# Tuning an antibody Fv against a Nocardia GntR C-terminal domain protein

The surface this antibody covers is a mostly helical patch of a GntR C-terminal domain-containing protein from Nocardia, mixing aromatic, aliphatic and charged side chains. All structures and binding outcomes here are computed, not measured.

Target sequence: MSWADFHARTDILHTVLDRAAGGDIARNPADPKLFENLPELNRLFGGPDGVLLALRHRWDNHLTVKLDHALAQGKSARQVYAELAAEQPALRAILDSYDTEHLIHRPQVRALAG

Starting Fv: VH: QVQLQESGPGLVKPSETLSLTCTVSGFSLFLQHWHWVRQAPGKGLEWLGVINFFGNTFYNTPFTSRLTISVDTSKNQFSLKLSSVTAADTAVYYCARSGLDYGLHWGQGTLVTVSS VL: EIVLTQSPDFQSVTPKEKVTITCRASQSVGTSLHWYQQKPDQSPKLLIKHASTLASGIPSRFSGSGSGTDFTLTINSLEAEDAATYYCQQDMFSPETFGQGTKLEIK

Co-folded model of the target and the binder:
């Protein structure tokens, strides 16, 4: 992986999240325009499925970190999930609109996302 | 309240491995780049390397044979190992993060002395 | 590797004066250049990102300019608390590199 590719992967994820947060895409998070005009997306992620798997990893990791603090804060797992969904509404909306469960069993997609 | 805290031995013997851990609190390792930078006493800043959440790394050229940076997502930590140390490796070691906005946000630093 | 050369190495400055620090890159880094302030016995603090964008919480007397190879950090109306060492840093190319530092002291 080149230095430019190392940064371009992060930039693509940021762009997809920003698109999902605003405009017409925010009203329809399943909109295929979410992934348009990202010329390095296919090479760096193997297509939209690789991006979706990376976004799922973001959610799962962030949720795990919040759950580790939940006991000290007197919060249930349900409260933590609701807080994260409120903090990251665009991310949650994308993940609600796409089935990512089948992606974690495809080694090629998993390797490209991770 | 994102905090980065370096931890590890303050004294390391020559020829041994320097091992440090950066614990990240209040923030996920995802979508961030995780750096190690050092500063010898009275000297400037020297970039050592970077790792992302997925384990991809880049190292500064003098360190490619001696340096390992790793990430443990289950502990929200990333680590540095520098093998075969000499007195020239005595420095304050900083962990730092860069986000989508780029630019480094630094931990407090930890002094590591290499001495017999 | 990109060499960043700061000028001056050291400057003694009277409060309220304007201070200009330069950073010259050995080849173009676009706008991928950042400025840090380091006070004695402290970790560096981000001042300016992307050549000219003020970092959060940084006083407006700090500004940055430049692109390509020539960059400037400006402190308008220096305050006593600005005594520190200032570093530029590029992250367009691996390895990331820092300038040698510019130490500012207050008269």
């Amino acid at each position: 992986m080149s230095w430019a590719d190392f940064h371009a992967r992060t930039d693509i994820l940021h762009t997809v999240l920003d698109r999902a947060a605003g405009g017409d895409i925010a009203r329809n998070p399943a909109d295929p325009k979410l992934f348009e005009n990202l010329p390095e997306l296919n090479r760096l992620f193997g297509g939209p499925d690789g991006v979706l798997l990376a976004l799922r990893h973001r959610w799962d990791n962030h949720l795990t970190v919040k759950l580790d603090h939940a006991l000290a804060q007197g919060k249930s797992a349900r409260q933590v999930y609701a807080e994260l969904a409120a903090e990251q509404p665009a991310l949650r909306a994308i993940l609600d609109s796409y089935d990512t469960e089948h992606l974690i069993h495809r080694p090629q997609v998993r390797a490209l996302a991770g | 309240q994102v905090q980065l805290q370096e931890s590890g031995p303050g004294l390391v013997k020559p020829s041994e491995t320097l091992s440090l851990t950066c614990t990240v609190s209040g923030f996920s390792l995802f979508l961030q780049h995780w750096h190690w930078v050092r500063q010898a006493p009275g000297k400037g800043l020297e970039w050592l390397g970077v790792i992302n959440f997925f384990g991809n790394t880049f190292y500064n050229t003098p360190f490619t044979s001696r340096l390992t940076i790793s990430v443990d997502t289950s502990k929200n930590q990333f680590s540095l190992k520098l093998s075969s140390v000499t007195a020239a490796d005595t420095a304050v070691y900083y962990c730092a993060r860069s986000g989508l906005d780029y630019g480094l946000h630094w931990g407090q630093g930890t002094l590591v002395t290499v001495s017999s | 590797e990109i060499v960043l050369t700061q000028s001056p190495d050291f400057q003694s400055v009277t409060p309220k004066e304007k201070v200009t620090i330069t950073c010259r890159a050995s080849q173009s880094v676009g706008t991928s250049l950042h400025w840090y302030q380091q006070k004695p016995d402290q970790s560096p603090k981000l001042l300016i990102k992307h050549a000219s964008t003020l970092a959060s919480g940084i006083p407006s007397r700090f500004s940055g300019s430049g692109s390509g190879t020539d960059f400037t950090l400006t402190i308008n109306s220096l305050e006593a608390e600005d005594a520190a060492t200032y570093y530029c840093q590029q992250d367009m190319f691996s390895p990331e590199t820092f300038g040698q530092g510019t130490k500012l002291e207050i008269k």

Numbering is sequential along each chain, with no antibody scheme. The starting Fv, which has no reliably predicted binding pose, is the first lead.

## 1. Light Glu96Tyr

When light Glu96Tyr is introduced into the current lead, predicted binding weakens. An acid in CDR-L3 becomes aromatic, but neither design docks convincingly, so contacts cannot explain the loss. The mutation is dropped.

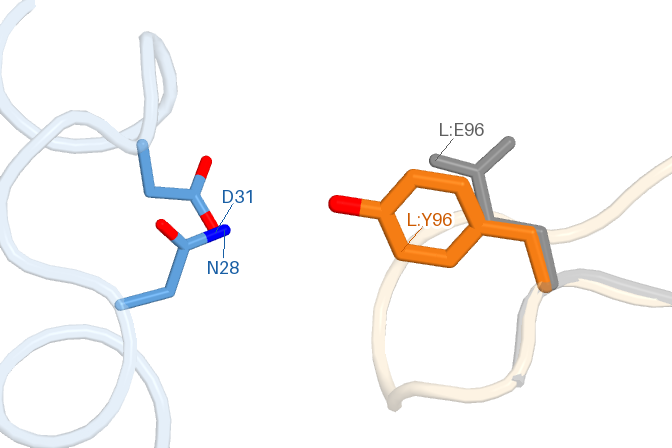
Light Glu96Tyr near target Asn28 and Asp31, with the old binder overlaid on the new pose (old side chain gray, new orange, target residues blue). Here and below, any dashes link polar atoms that lie close in one sampled model; the discussion ignores those that don't recur across predictions.

## 2. Heavy His33Trp and Phe58Ile, light Asp91Phe

With heavy His33Trp, heavy Phe58Ile and light Asp91Phe, the binder is expected to bind less tightly. CDR-H1, CDR-H2 and CDR-L3 change together and the pose stays uncertain, so no single mutation takes the blame. None is kept.

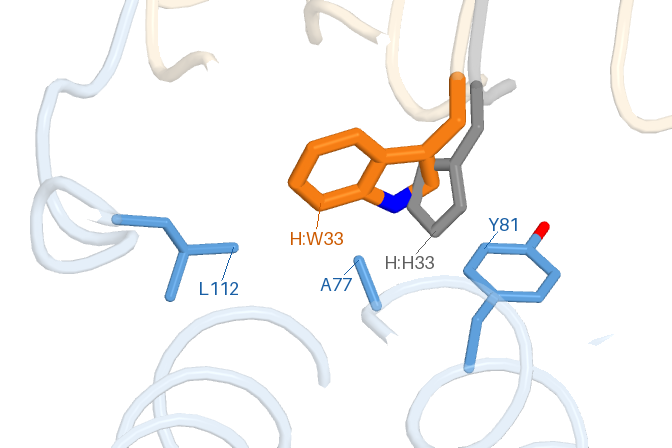
Heavy His33Trp near target Ala77, Tyr81 and Leu112, old binder overlaid on the new pose.

## 3. Light Ser94Phe

With light Ser94Phe, the modelled binder holds the target less firmly. A large ring in CDR-L3 leaves the docking unresolved, and serine stays.

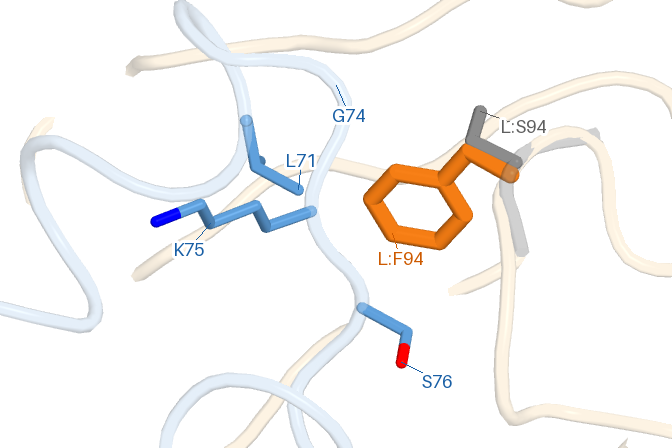
Light Ser94Phe near target Leu71, Lys75 and Ser76, old binder overlaid on the new pose.

## 4. Light Ser94Thr

When light Ser94Thr goes into the current lead, computed binding weakens. Threonine adds only a methyl group, and without a trustworthy pose the reason is unclear. The starting Fv remains the lead.

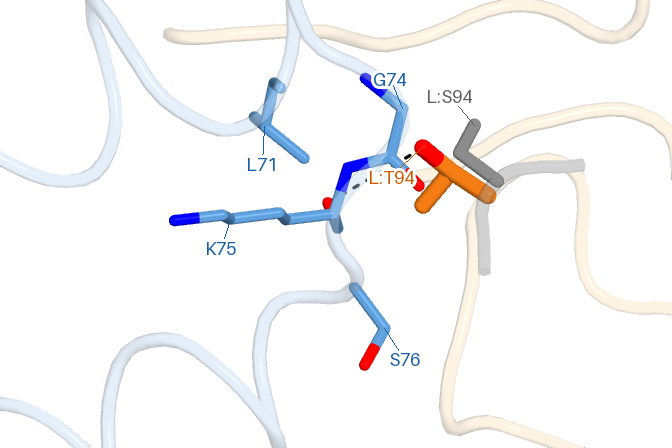
Light Ser94Thr near target Leu71, Lys75 and Ser76, old binder overlaid on the new pose.

## 5. Heavy Phe27Glu

With heavy Phe27Glu, the binder is expected to bind more tightly, and this variant becomes the current lead. There is now a pose to interpret, yet the new CDR-H1 glutamate makes no consistent target contact. The benefit may be indirect, perhaps through loop shape or charge.

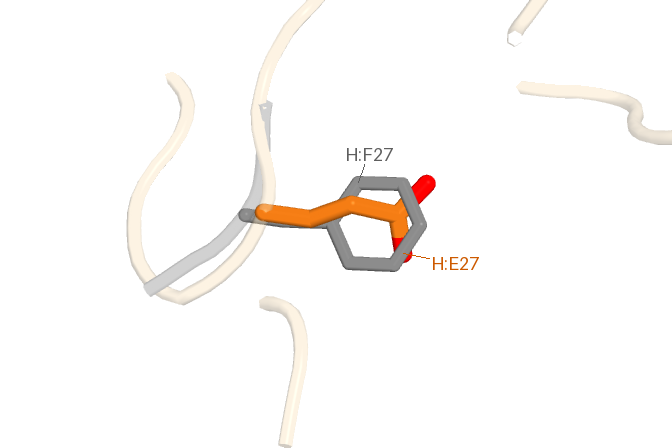
Heavy Phe27Glu, old binder overlaid on the new pose, with no target residue close enough to draw.

## 6. Heavy His33Leu, light Ser94Pro

With heavy His33Leu and light Ser94Pro, the modelled binder holds the target far less firmly. In the lead, heavy His33 rests against target Phe6, His7 and Thr10 and hydrogen-bonds to the latter two, while light Ser94 meets target Trp3. The variant loses its defined pose and is dropped. Leucine's inability to form those hydrogen bonds may contribute.

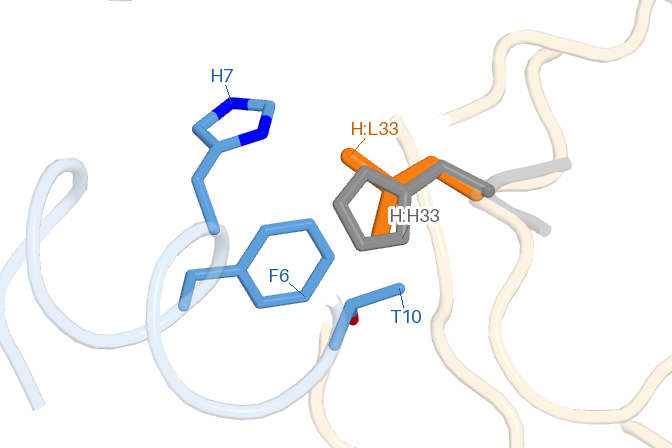
Heavy His33Leu near target Phe6, His7 and Thr10, with the variant overlaid on the earlier pose.

## 7. Heavy Leu100Arg, light Met92Gly and Ser94Pro

When heavy Leu100Arg, light Met92Gly and light Ser94Pro enter the current lead, predicted binding improves. In CDR-H3, leucine lies against target Asp11 and His14; arginine keeps His14 and forms a salt bridge with target Asp18. Light Gly92 only grazes target Trp3, where methionine makes a backbone hydrogen bond, while light Pro94 preserves serine's packing against that ring.

Elsewhere, heavy Ser28 gains target His62 and heavy Phe53 gains target Asn61. Heavy Phe30 and Leu31 leave target Leu17, and heavy His33 loses its packing against target Thr10. All three mutations carry forward, with their individual shares unknown.

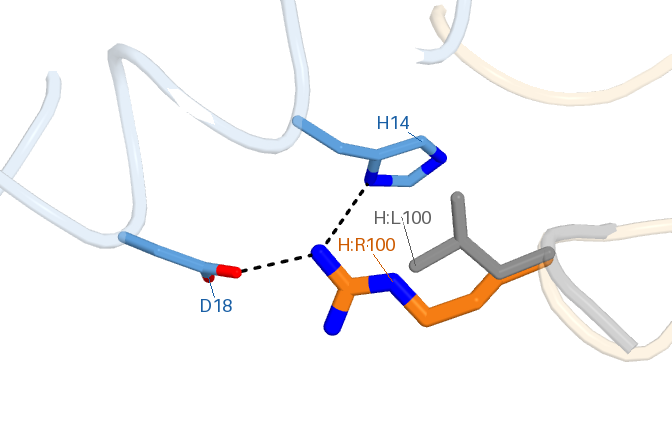
Heavy Leu100Arg near target His14 and Asp18, old binder overlaid on the new pose.

## 8. Heavy His33Ser and Tyr102Trp, light Glu96Leu

With heavy His33Ser, heavy Tyr102Trp and light Glu96Leu, the binder is expected to bind far less tightly. The short serine hardly reaches target Phe6 and gives up histidine's His7 contact and Thr10 hydrogen bond. Heavy Trp102 keeps target His7 and adds a hydrogen bond to it, and light Leu96 still meets target Trp3.

Heavy Trp47 and Phe53 lose target Trp3 and Asn61 respectively, and heavy Phe54 moves from target Ala54 to Phe45. The serine is a plausible culprit, though not isolated. The lead stands.

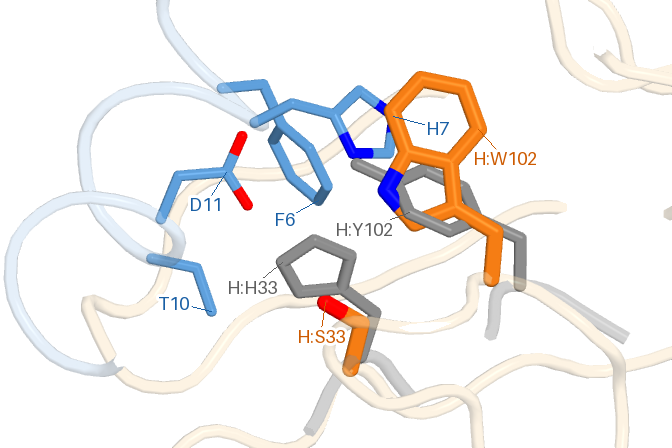
Heavy His33Ser and Tyr102Trp near target Phe6, His7, Thr10 and Asp11.

## 9. Heavy His33Leu and Asn52Asp

With heavy His33Leu and Asn52Asp, the modelled binder holds the target less firmly. Both positions still touch target Phe6, but leucine lacks the His7 contact and Thr10 hydrogen bond, and heavy Ser28 leaves target His62. New contacts from heavy Leu31 to target Leu17 and heavy Arg100 to target Thr15 apparently cannot compensate. Neither mutation stays.

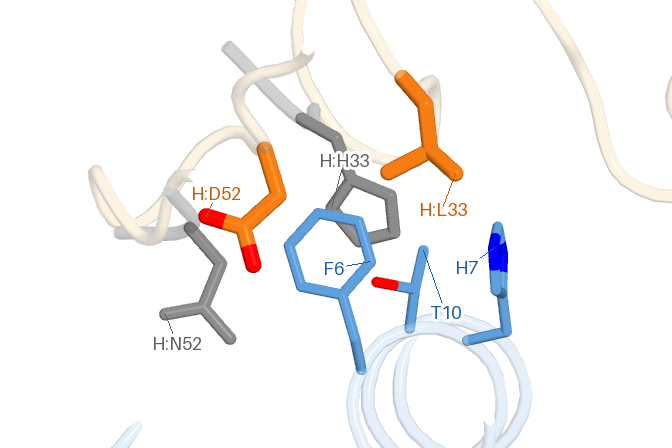
Heavy His33Leu and Asn52Asp near target Phe6, His7 and Thr10.

## 10. Heavy Phe30Gln

When heavy Phe30Gln is introduced, predicted binding weakens. The CDR-H1 phenylalanine nestles against target Leu13, Leu55 and Arg58, whereas glutamine merely brushes Arg58. Heavy Leu31 and Tyr102 gain contacts as heavy Phe53 and Phe54 lose some. This leucine-lined patch probably suits a hydrophobic ring better than a polar amide, and phenylalanine stays.

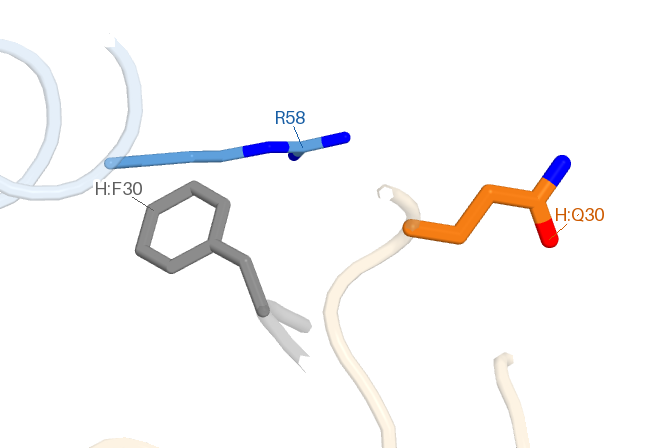
Heavy Phe30Gln near target Arg58, old binder overlaid on the new pose.

## 11. Heavy His33Phe, light Phe93Tyr

With heavy His33Phe and light Phe93Tyr, the binder is expected to bind less tightly. Heavy Phe33 covers target Phe6, His7 and Thr10 but cannot supply histidine's hydrogen bond, and heavy Tyr102 loses its packing against target His7. Either ring at light 93 only skims target Trp3, which suggests that aromatic bulk alone is insufficient at heavy 33. The lead is unchanged.

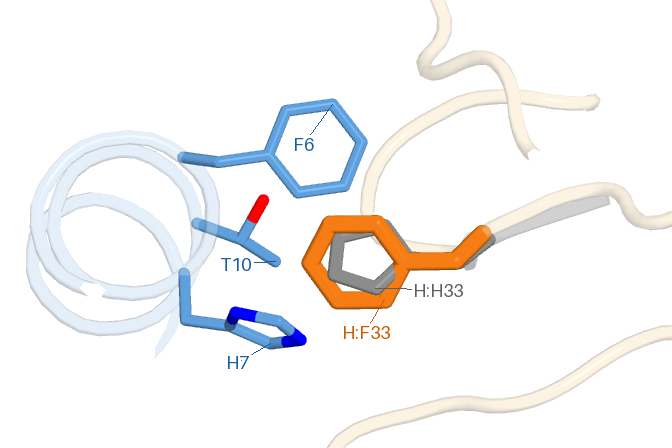
Heavy His33Phe near target Phe6, His7 and Thr10.

## 12. Heavy Asn52Ile and Arg100Leu

With heavy Asn52Ile and Arg100Leu, the modelled binder holds the target more firmly. Isoleucine in CDR-H2 keeps target Phe6 and adds Met1, a reasonable hydrophobic match. The restored leucine gives up the salt bridge to target Asp18 and lies along Thr10, Leu13 and His14.

The pose also shifts. Heavy Glu27 meets target His62, and heavy Phe30 exchanges target Leu13 for His57 and a backbone hydrogen bond to Arg58. Heavy Leu31 and His33 lose target His14 and His7 respectively. Both mutations carry forward, and neither can be credited alone.

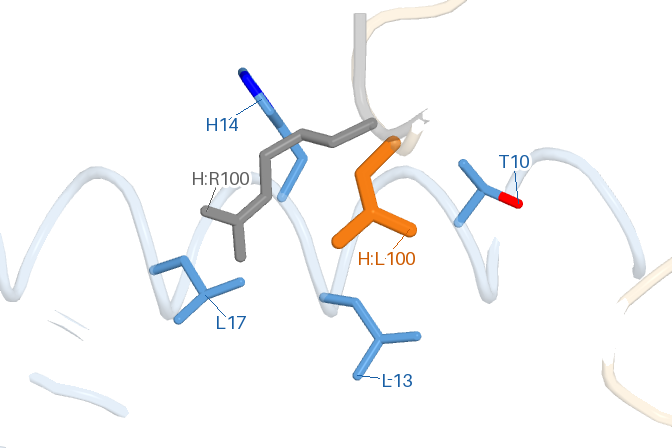
Heavy Arg100Leu near target Thr10, Leu13, His14 and Leu17, old binder overlaid on the new pose.

## 13. Heavy Gly26Val

When heavy Gly26Val enters the current lead, computed binding weakens sharply. The glycine backbone hydrogen-bonds to target His62, while the valine variant has no dependable pose. A branched side chain may crowd this spot or prevent the backbone shape CDR-H1 needs. Glycine stays.

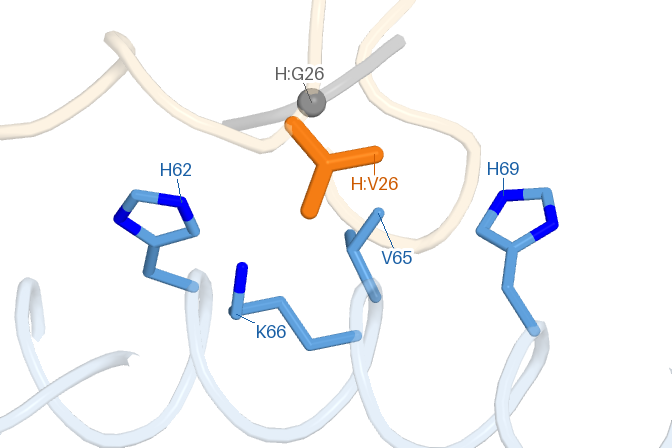
Heavy Gly26Val with target His62, Val65, Lys66 and His69.

## 14. Heavy Ser28Gly

With heavy Ser28Gly, the binder is expected to bind more tightly. Serine sits against target Asn61 and His62; glycine instead makes a backbone hydrogen bond to target Arg58, and the backbones of heavy Leu29 and Phe30 gain bonds to target Asn61. Removing the side chain probably lets CDR-H1 settle against the helix. This variant becomes the current lead.

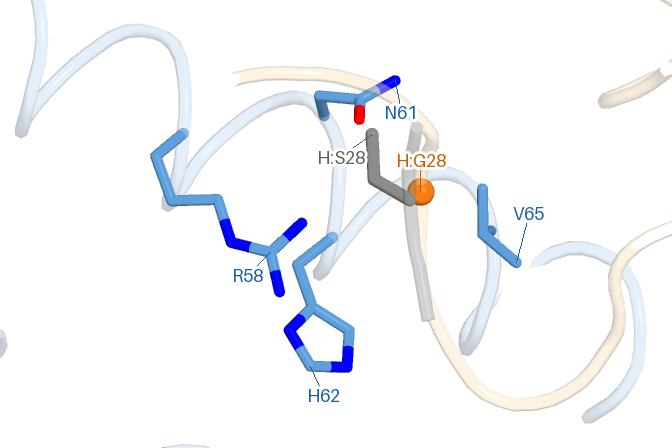
Heavy Ser28Gly near target Arg58, Asn61, His62 and Val65.

## 15. Heavy Phe54Glu, light Pro94Ser

With heavy Phe54Glu and light Pro94Ser, the modelled binder holds the target about as firmly. Heavy Phe54 leans on target Arg9, while glutamate only grazes target Leu112, Ala113 and Gly114. Light 94 meets target Trp3 either way, and heavy His33 regains packing against target Thr10. The positions may be tolerant, or the effects may cancel. The lead stands.

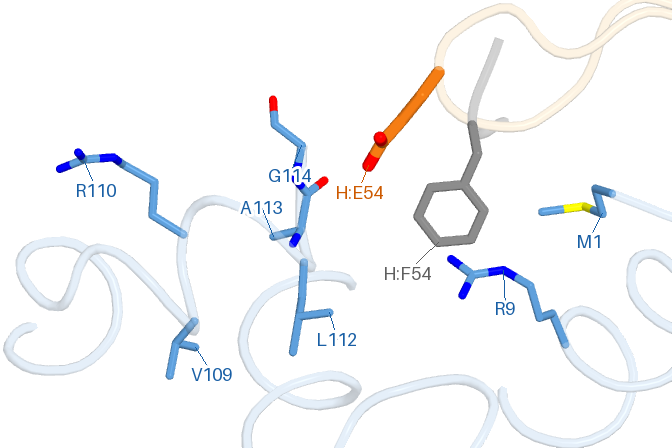
Heavy Phe54Glu with target Arg9, Leu112, Ala113 and Gly114 among the residues drawn.

## 16. Heavy Ile52Val

When heavy Ile52Val is introduced, predicted binding is essentially unchanged. The shorter valine keeps target Phe6 but loses Met1, suggesting that the Met1 contact adds little. Isoleucine stays.

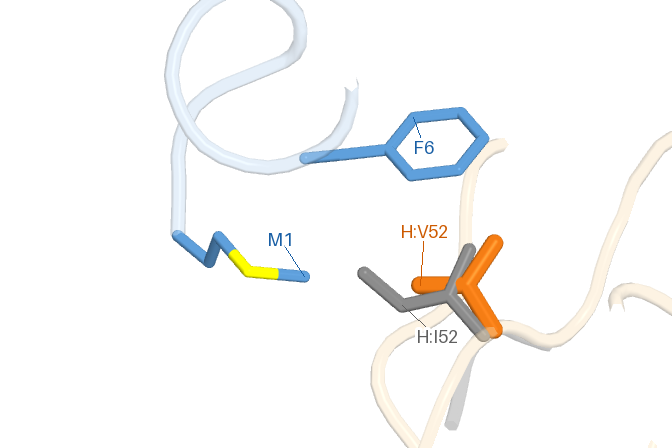
Heavy Ile52Val near target Met1 and Phe6.

## What this target wants from a binder

The best design is variant 14, predicted to bind far better than the start, with a confidently modelled interface. It carries heavy Phe27Glu, Ser28Gly and Asn52Ile, plus light Met92Gly and Ser94Pro.

Final Fv: VH: QVQLQESGPGLVKPSETLSLTCTVSGEGLFLQHWHWVRQAPGKGLEWLGVIIFFGNTFYNTPFTSRLTISVDTSKNQFSLKLSSVTAADTAVYYCARSGLDYGLHWGQGTLVTVSS VL: EIVLTQSPDFQSVTPKEKVTITCRASQSVGTSLHWYQQKPDQSPKLLIKHASTLASGIPSRFSGSGSGTDFTLTINSLEAEDAATYYCQQDGFPPETFGQGTKLEIK

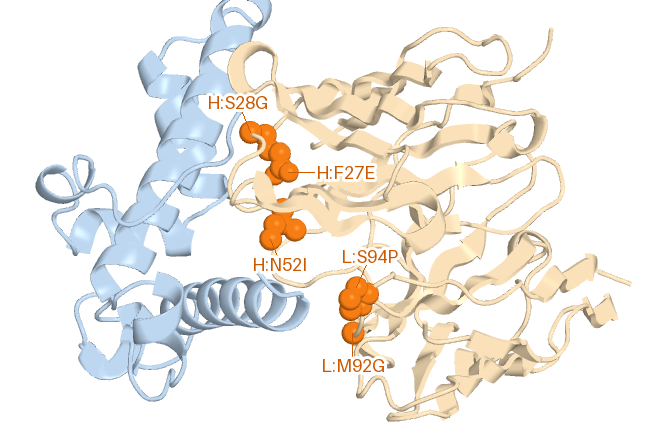
The whole final complex, target pale blue and binder pale orange, with side chains that differ from the start as orange spheres.

The predictions favor a CDR-H1 whose backbone hydrogen-bonds to target Arg58, Asn61 and His62, with glycines at heavy 26 and 28. They also favor glutamate at heavy 27, which ends up in a salt bridge with target Arg58, and a hydrophobic ring at heavy 30.

Along the target's first helix, they favor histidine at heavy 33, combining packing against Phe6 with a hydrogen bond to Thr10. Every variant replacing it fares worse, although none changes it alone. Isoleucine or valine suits heavy 52, alongside leucine at heavy 100. Heavy Tyr102 hydrogen-bonds to target His7 and Asp11, while heavy Trp47, heavy Phe58 and CDR-L3 surround target Trp3, with proline or serine acceptable at light 94.

The changes to avoid, on these predictions, are a branched residue like valine at heavy 26, a polar amide at heavy 30 and the loss of heavy His33.